# Designing a nanobody against an archaeal RBP11-like domain

The target is an archaeal protein containing a DNA-directed RNA polymerase RBP11-like dimerisation domain.

Target sequence: MIKMEKVVFEKNKIKLMFKPFDQGMLNAINKKIWEDKSVKKSGFQVTHPEVGEAIFTLETEKTDAKKVWNNAVAELKKQFKEISN

The binder is a 125-residue nanobody, numbered sequentially along its chain rather than by an antibody scheme.

Starting design: QVQLVETGGGLVQAGGSLRLSCAASGRTFSIHNMAWFRQAPGTEREFVALIDPVDDTEYADSVKGRFVISRDNDKNMAYLQMNSLKSEDTAIYYCGAGGLLILSDGPRPDSYDYWGQGTQVTVSS

Modelled complex:
Amino acid sequence: MIKMEKVVFEKNKIKLMFKPFDQGMLNAINKKIWEDKSVKKSGFQVTHPEVGEAIFTLETEKTDAKKVWNNAVAELKKQFKEISN
Amino acid sequence: QVQLVETGGGLVQAGGSLRLSCAASGRTFSIHNMAWFRQAPGTEREFVALIDPVDDTEYADSVKGRFVISRDNDKNMAYLQMNSLKSEDTAIYYCGAGGLLILSDGPRPDSYDYWGQGTQVTVSS
């Protein structure tokens, strides 16, 4: 079972814990996030490799960090649907 | 493919309570944004409540303080506890699943890819 928890939730900064994490998924989300010009910091680090735990950090300038995250995830979902057809 | 089945609807007196359940298939339930929408005859489908993968919730103004959404990831279940029911709550209630990894940011019906068949809730005076 994939677990996703909030660690930090602020207007311009979010940290999300994933357990287990999917490296390909987080890499794809991170790459899409960096297309947004408001991004100051984005990336993830493995905190407990034995259980597959990672923390993803996103910091933005003006745009709500949650909106940047959601736009990136939604765009990836759209692209995967187009390829699957 | 995710399949959703709603249960718990029925006839209830005004002021009463009902609990709706949504059983989901699949192993990604815990990272879906889950929501309840409702539709009365002659109206558009209306947002009721959502719960995102980090358990943040949102409610329509018309149900705040009366309804509580929750989830049980071990059982692949979402729930809607409906208290202090009113006649205007009469509708077909639909469970929706979508928005893998989507955090709560307001409800949009087109953000939900999978829907149940609905369960009727009728509130009598």

The site spans the target's N-terminal loop (M1, I2), a stretch of strand (including M4, K6, F9 and L16) and a helical surface (including M25, K66, W69, N70, V73 and K77). The nanobody's CDR1 starts beside the N-terminus, CDR2 on the strand and CDR3 against the helices. Every structure and binding outcome here is computed, and none is measured in an assay.

## Round 1: S30->Y and D56->M

The binder's S30, in CDR1, rests against target M1 and hydrogen-bonds to the backbone of I2. Its D56, in CDR2, forms a salt bridge with target K6. With S30->Y and D56->M together, the nanobody is likely a poorer binder than the starting design, which stays.

The variant has no reliably predicted position on the target. Tyrosine may crowd the N-terminus, and methionine cannot pair with a charge, but their effects cannot be separated.

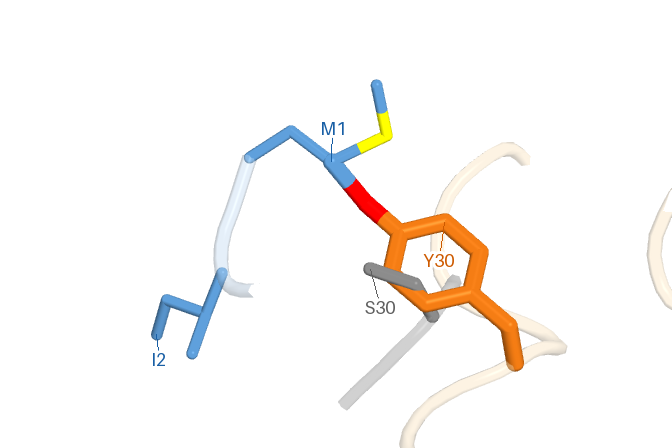
S30->Y beside target M1 and I2, with the old side chain in gray, the new one in orange and target residues in blue. In every panel, a dashed line is a polar contact in that particular model; a bond that most other predictions lack is treated as absent in the text.

## Round 2: G106->D

Let's talk about G106->D, at a CDR3 position with no lasting contact with the target. It is predicted to help binding, and it is carried forward.

The aspartate makes no steady contact either, but its neighbors do more: S104 gains a hydrogen bond to target K66, and D105 a salt bridge with target K67. Replacing a flexible glycine may steady the loop, and the negative charge may suit these nearby lysines.

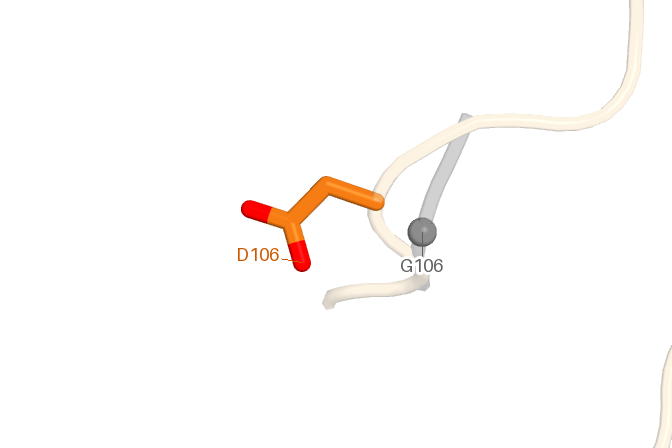
G106->D, with no target residue close enough to draw.

## Round 3: L100->V

In CDR3, L100 only grazes target V73. Benchmarked against the best design so far, the L100->V variant ranks about equally for predicted binding, so leucine stays.

Valine grazes V73 too. With the loop in this arrangement, the side chain seems too peripheral for a modest trim to matter.

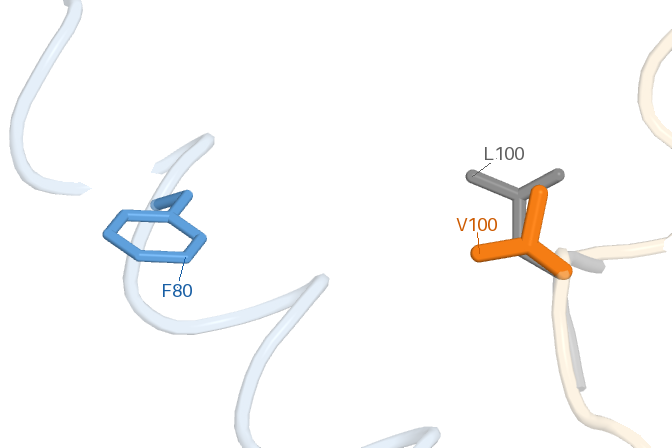
L100->V, shown with target F80.

## Round 4: S30->G

This substitution removes the serine side chain that meets target M1 and the I2 backbone. In terms of predicted binding, S30->G makes the nanobody inferior to the best design so far, and it is dropped.

Glycine holds no steady contact with the target. Serine's small hydroxyl group probably helps pin down the N-terminus.

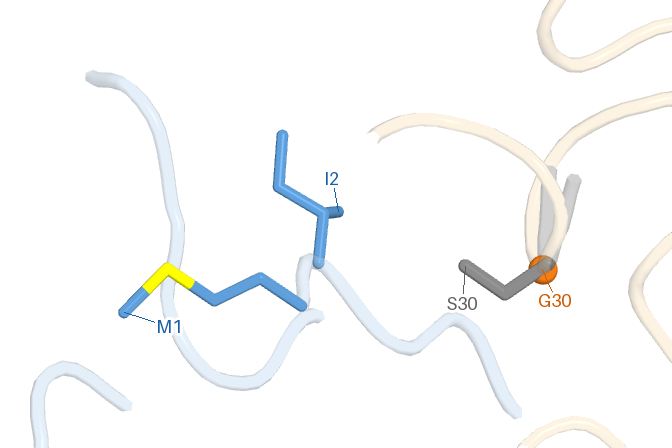
S30->G next to target M1 and I2.

## Round 5: V54->K

The binder's V54, in CDR2, nestles against target M4, E5, K6 and F9. Per the model, V54->K probably impairs recognition of the target severely, so valine remains.

No trustworthy binding arrangement emerges. A long, charged lysine is likely a poor fit where a compact hydrocarbon sits, especially beside the positive K6.

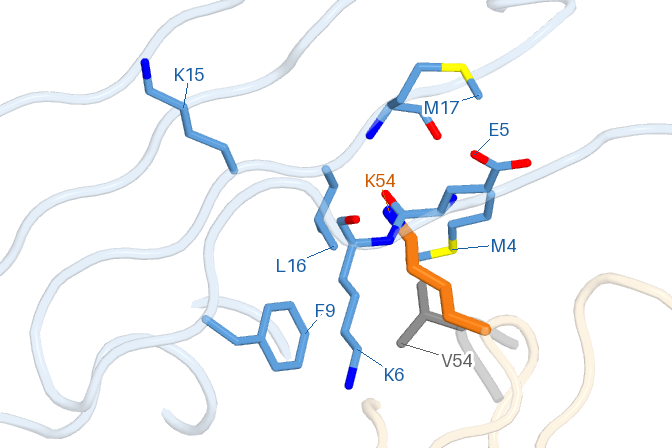
V54->K laid onto the earlier design's pose, near target M4, E5, K6 and F9.

## Round 6: L103->W

In CDR3, L103 lies against target F9, K66 and W69, while its backbone hydrogen-bonds to N70. L103->W likely gives a much poorer binder than the best design so far, and it is not kept.

The model cannot place this variant with confidence. Tryptophan's rigid double ring may be too bulky for the space leucine fills between strand and helix.

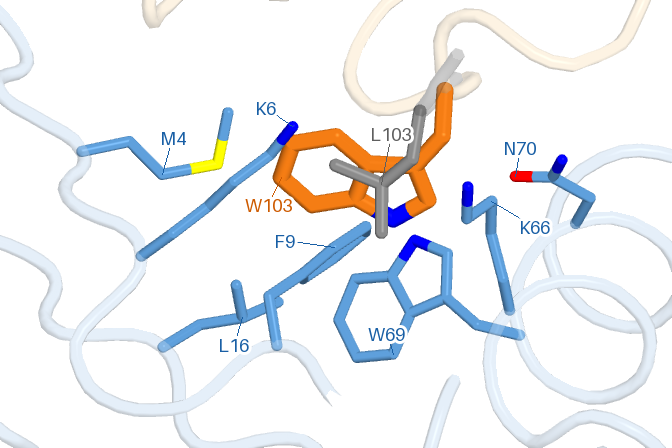
L103->W among target residues including F9, K66, W69 and N70.

## Round 7: D56->N

Now consider D56->N, which takes the charge off a binder residue that leans on target K6 and forms a salt bridge with it. The substitution is expected to help binding, and it joins G106->D in the best design so far.

Asparagine hydrogen-bonds to K6 and also touches F9. Elsewhere, V54 loses its contact with F9, and S104 a hydrogen bond to K66. A neutral polar group may sit comfortably beside the aromatic ring in this pose, though such mixed changes do not fully explain the gain.

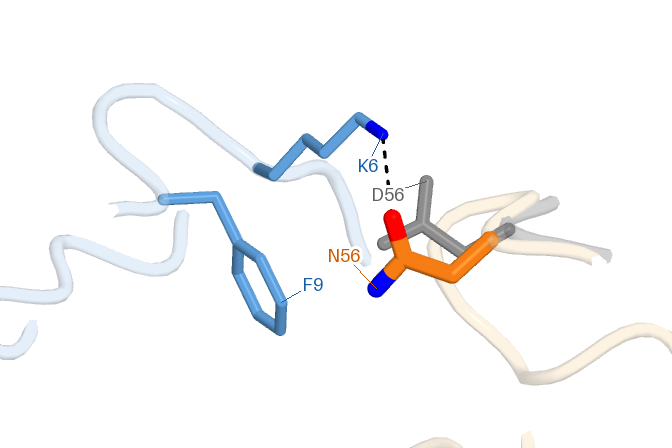
D56->N with target K6 and F9.

## Round 8: L101->V

The binder's L101 reaches target M4, M25 and V73, and its backbone hydrogen-bonds to W69. Compared with the best design so far, the L101->V variant ranks far lower for predicted binding and is set aside.

Valine keeps all those contacts and even adds packing against W69, so they do not explain the drop. Perhaps the shorter side chain fills this hydrophobic hollow less completely.

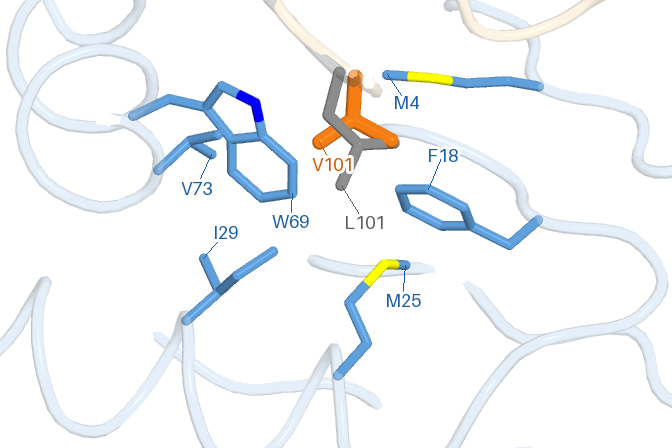
L101->V among target residues including M4, M25, W69 and V73.

## Round 9: S30->G

S30->G comes up again, now with N56 in the binder and the serine still engaging target M1 and the I2 backbone. For binding, it presumably leaves the nanobody inferior to the best design so far, so serine stays.

Once more, glycine makes no lasting contact. The serine's apparent value holds with either residue at position 56.

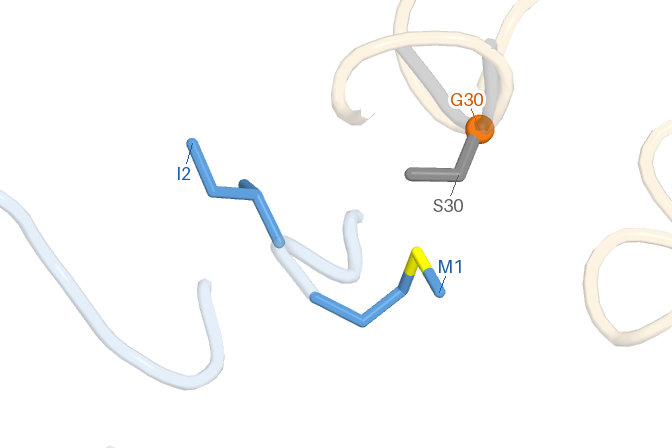
S30->G beside target M1 and I2.

## Round 10: N56->D and L103->Y

The binder's N56 hydrogen-bonds to target K6 and touches F9. Its L103 sits against F9, K66 and W69, with a backbone bond to N70. Per the model, N56->D with L103->Y probably enhances recognition of the target, and both are carried forward.

The pose shifts. D56 restores the K6 salt bridge while touching F9, V54 regains F9, and Y103 rests only on K66. L101 gives up M4, M25 and its bond to W69. L100 now meets M25 and bonds to W69, I102 takes over the former contacts of L103, and the G99 backbone hydrogen-bonds to K77.

In effect, CDR3 appears to slide along the target by one residue. Tyrosine's bulk could encourage that, but neither substitution can be credited alone.

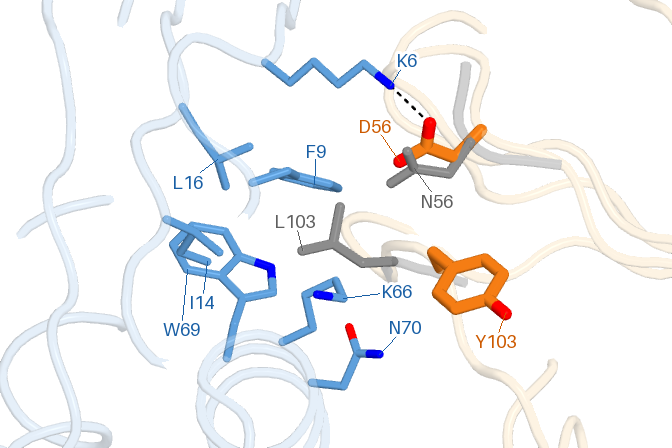
L103->Y and N56->D, with target residues including K6, F9, K66, W69 and N70.

## Round 11: I102->T

The binder's I102 now lies against target F9, K66 and W69, with its backbone bonded to N70. I102->T likely makes a far poorer binder than the best design so far, and it is discarded.

No dependable pose is found. Threonine is smaller and more polar, which probably suits this aromatic pocket badly.

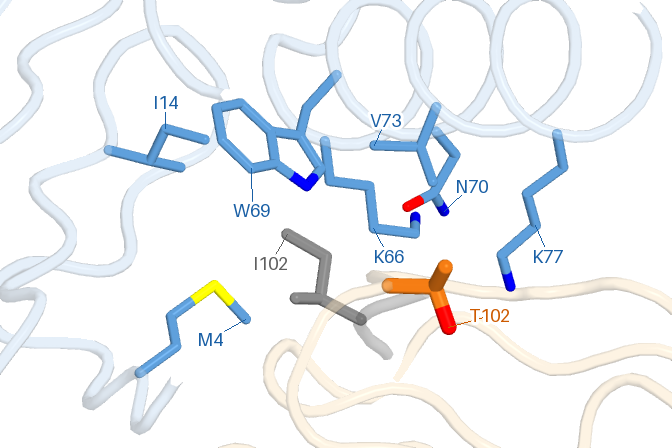
I102->T near target residues including K66, W69 and N70.

## Round 12: V54->Q

Take V54->Q, which replaces the valine touching target M4, E5, K6 and F9 with an uncharged polar residue. It is predicted to hurt binding badly, so valine is retained.

As with lysine, the nanobody's placement becomes uncertain. Positive charge therefore seems not to be the whole problem: length or polarity may be enough to spoil the fit.

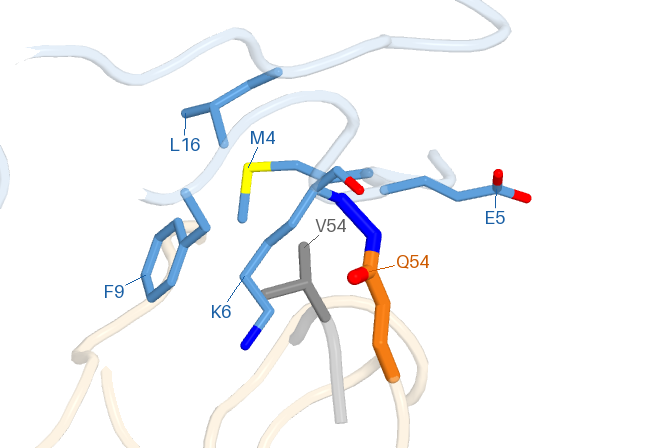
V54->Q with target M4, E5, K6, F9 and L16.

## Round 13: I31->P and Y103->H

In CDR1, I31 contacts target I2 and M4, while Y103 in CDR3 leans on K66. Benchmarked against the best design so far, the variant with I31->P and Y103->H ranks far lower for predicted binding. Neither is kept.

Proline holds only M4, and histidine merely brushes N70. S30 loses its hold on M1 and I2, and D56 loses F9. Proline may distort CDR1, and histidine may cover K66 less well, but the blame cannot be divided.

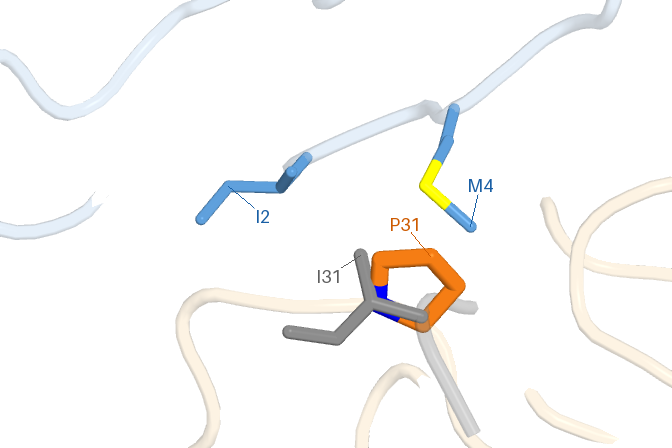
I31->P beside target I2 and M4.

## Round 14: P53->Y and L100->F

The binder's P53, in CDR2, touches target M4. Its L100 sits against M25 and V73, with a backbone bond to W69. In terms of predicted binding, P53->Y with L100->F is far inferior to the best design so far, and the pair is dropped.

The model settles on no convincing complex. Either large ring could overcrowd its site, and losing proline could also loosen CDR2.

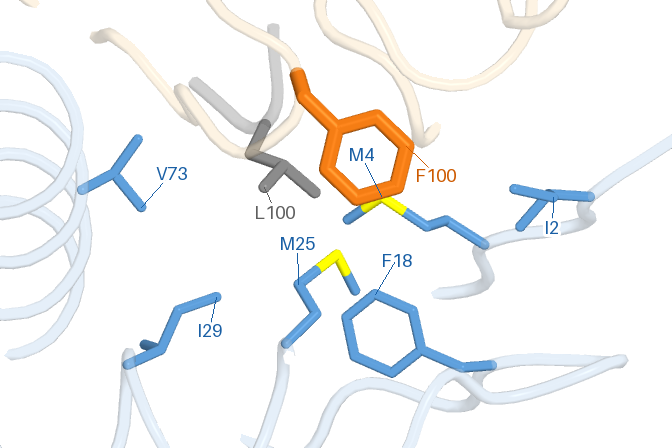
L100->F laid onto the earlier design's pose, near target residues including M4, M25 and V73.

## Round 15: L100->A

Here L100 alone changes, again from its place against target M25 and V73. Per the model, L100->A probably impairs recognition severely, so leucine stays.

The variant cannot be reliably positioned, plausibly because alanine leaves the hydrophobic hollow largely empty. Valine was tolerated here in round 3, but that was a smaller trim, made before the shift drew this residue into the interface.

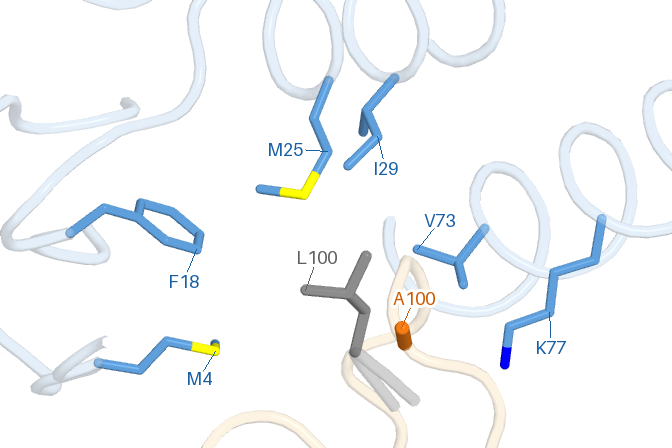
L100->A laid onto the earlier design's pose, near target residues including M25, I29 and V73.

## Round 16: I102->L

I102->L moves the branch point of the binder side chain that contacts target F9, K66 and W69. The resulting nanobody is likely a better binder than the best design so far, and the substitution is kept.

Leucine retains F9, W69 and the backbone bond to N70, and trades K66 for L16. Elsewhere, D56 loses its contact with F9. Branching farther from the backbone may let leucine reach deeper into the pocket, while preserving the hydrophobic character that threonine lacks.

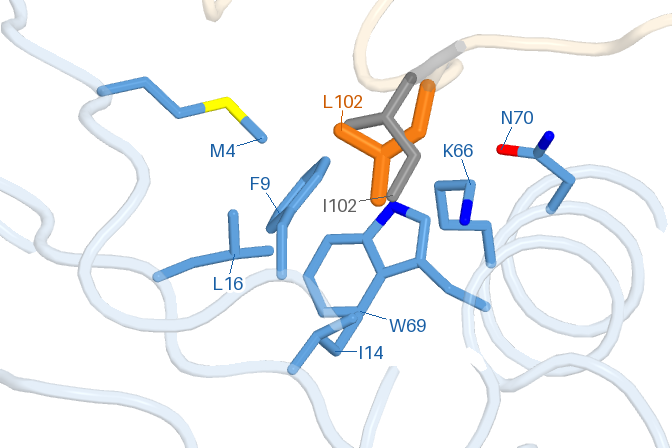
I102->L among target residues including F9, L16, W69 and N70.

## What this target wants from a binder

The best design overall differs from the start by I102->L, L103->Y and G106->D, with position 56 back at aspartate. Its predicted binding is far better than the starting design's, and its interface is modelled with confidence.

Final design: QVQLVETGGGLVQAGGSLRLSCAASGRTFSIHNMAWFRQAPGTEREFVALIDPVDDTEYADSVKGRFVISRDNDKNMAYLQMNSLKSEDTAIYYCGAGGLLLYSDDPRPDSYDYWGQGTQVTVSS

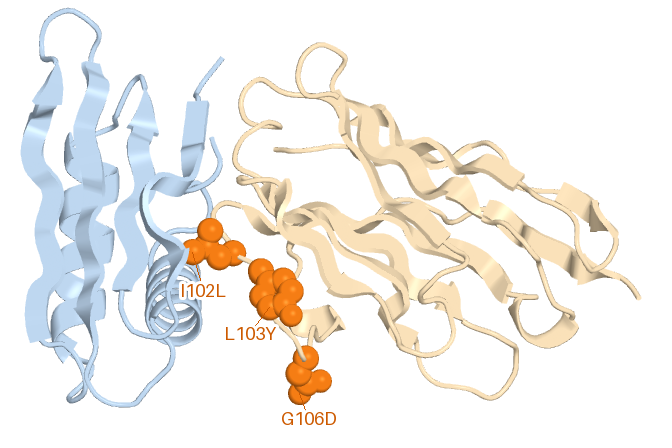
The whole final complex, with the target in pale blue, the binder in pale orange and side chains that differ from the start as orange spheres.

The predictions favor leucine-sized hydrophobic side chains in two places: the hollow by target M25 and V73, and the pocket formed by F9, L16 and W69. Binder L100 and L102 fill these, with backbone hydrogen bonds to W69 and N70. Before the shift, L101 and L103 play those roles, so a position's needs depend on the pose.

Along the strand and N-terminus, the predictions favor a compact V54 and a small, hydrogen-bonding S30, supported by I31 and P53. Position 56 appears to want a polar partner for target K6, with aspartate and asparagine each featuring in an improved design. At the edges, Y103 covers target K66, D113 pairs with K77, and D106 seems to help indirectly.

The predictions argue against shrinking the residues in either hydrophobic site, putting threonine or tryptophan into the F9 pocket, placing a long polar side chain at position 54, or stripping position 30 down to glycine.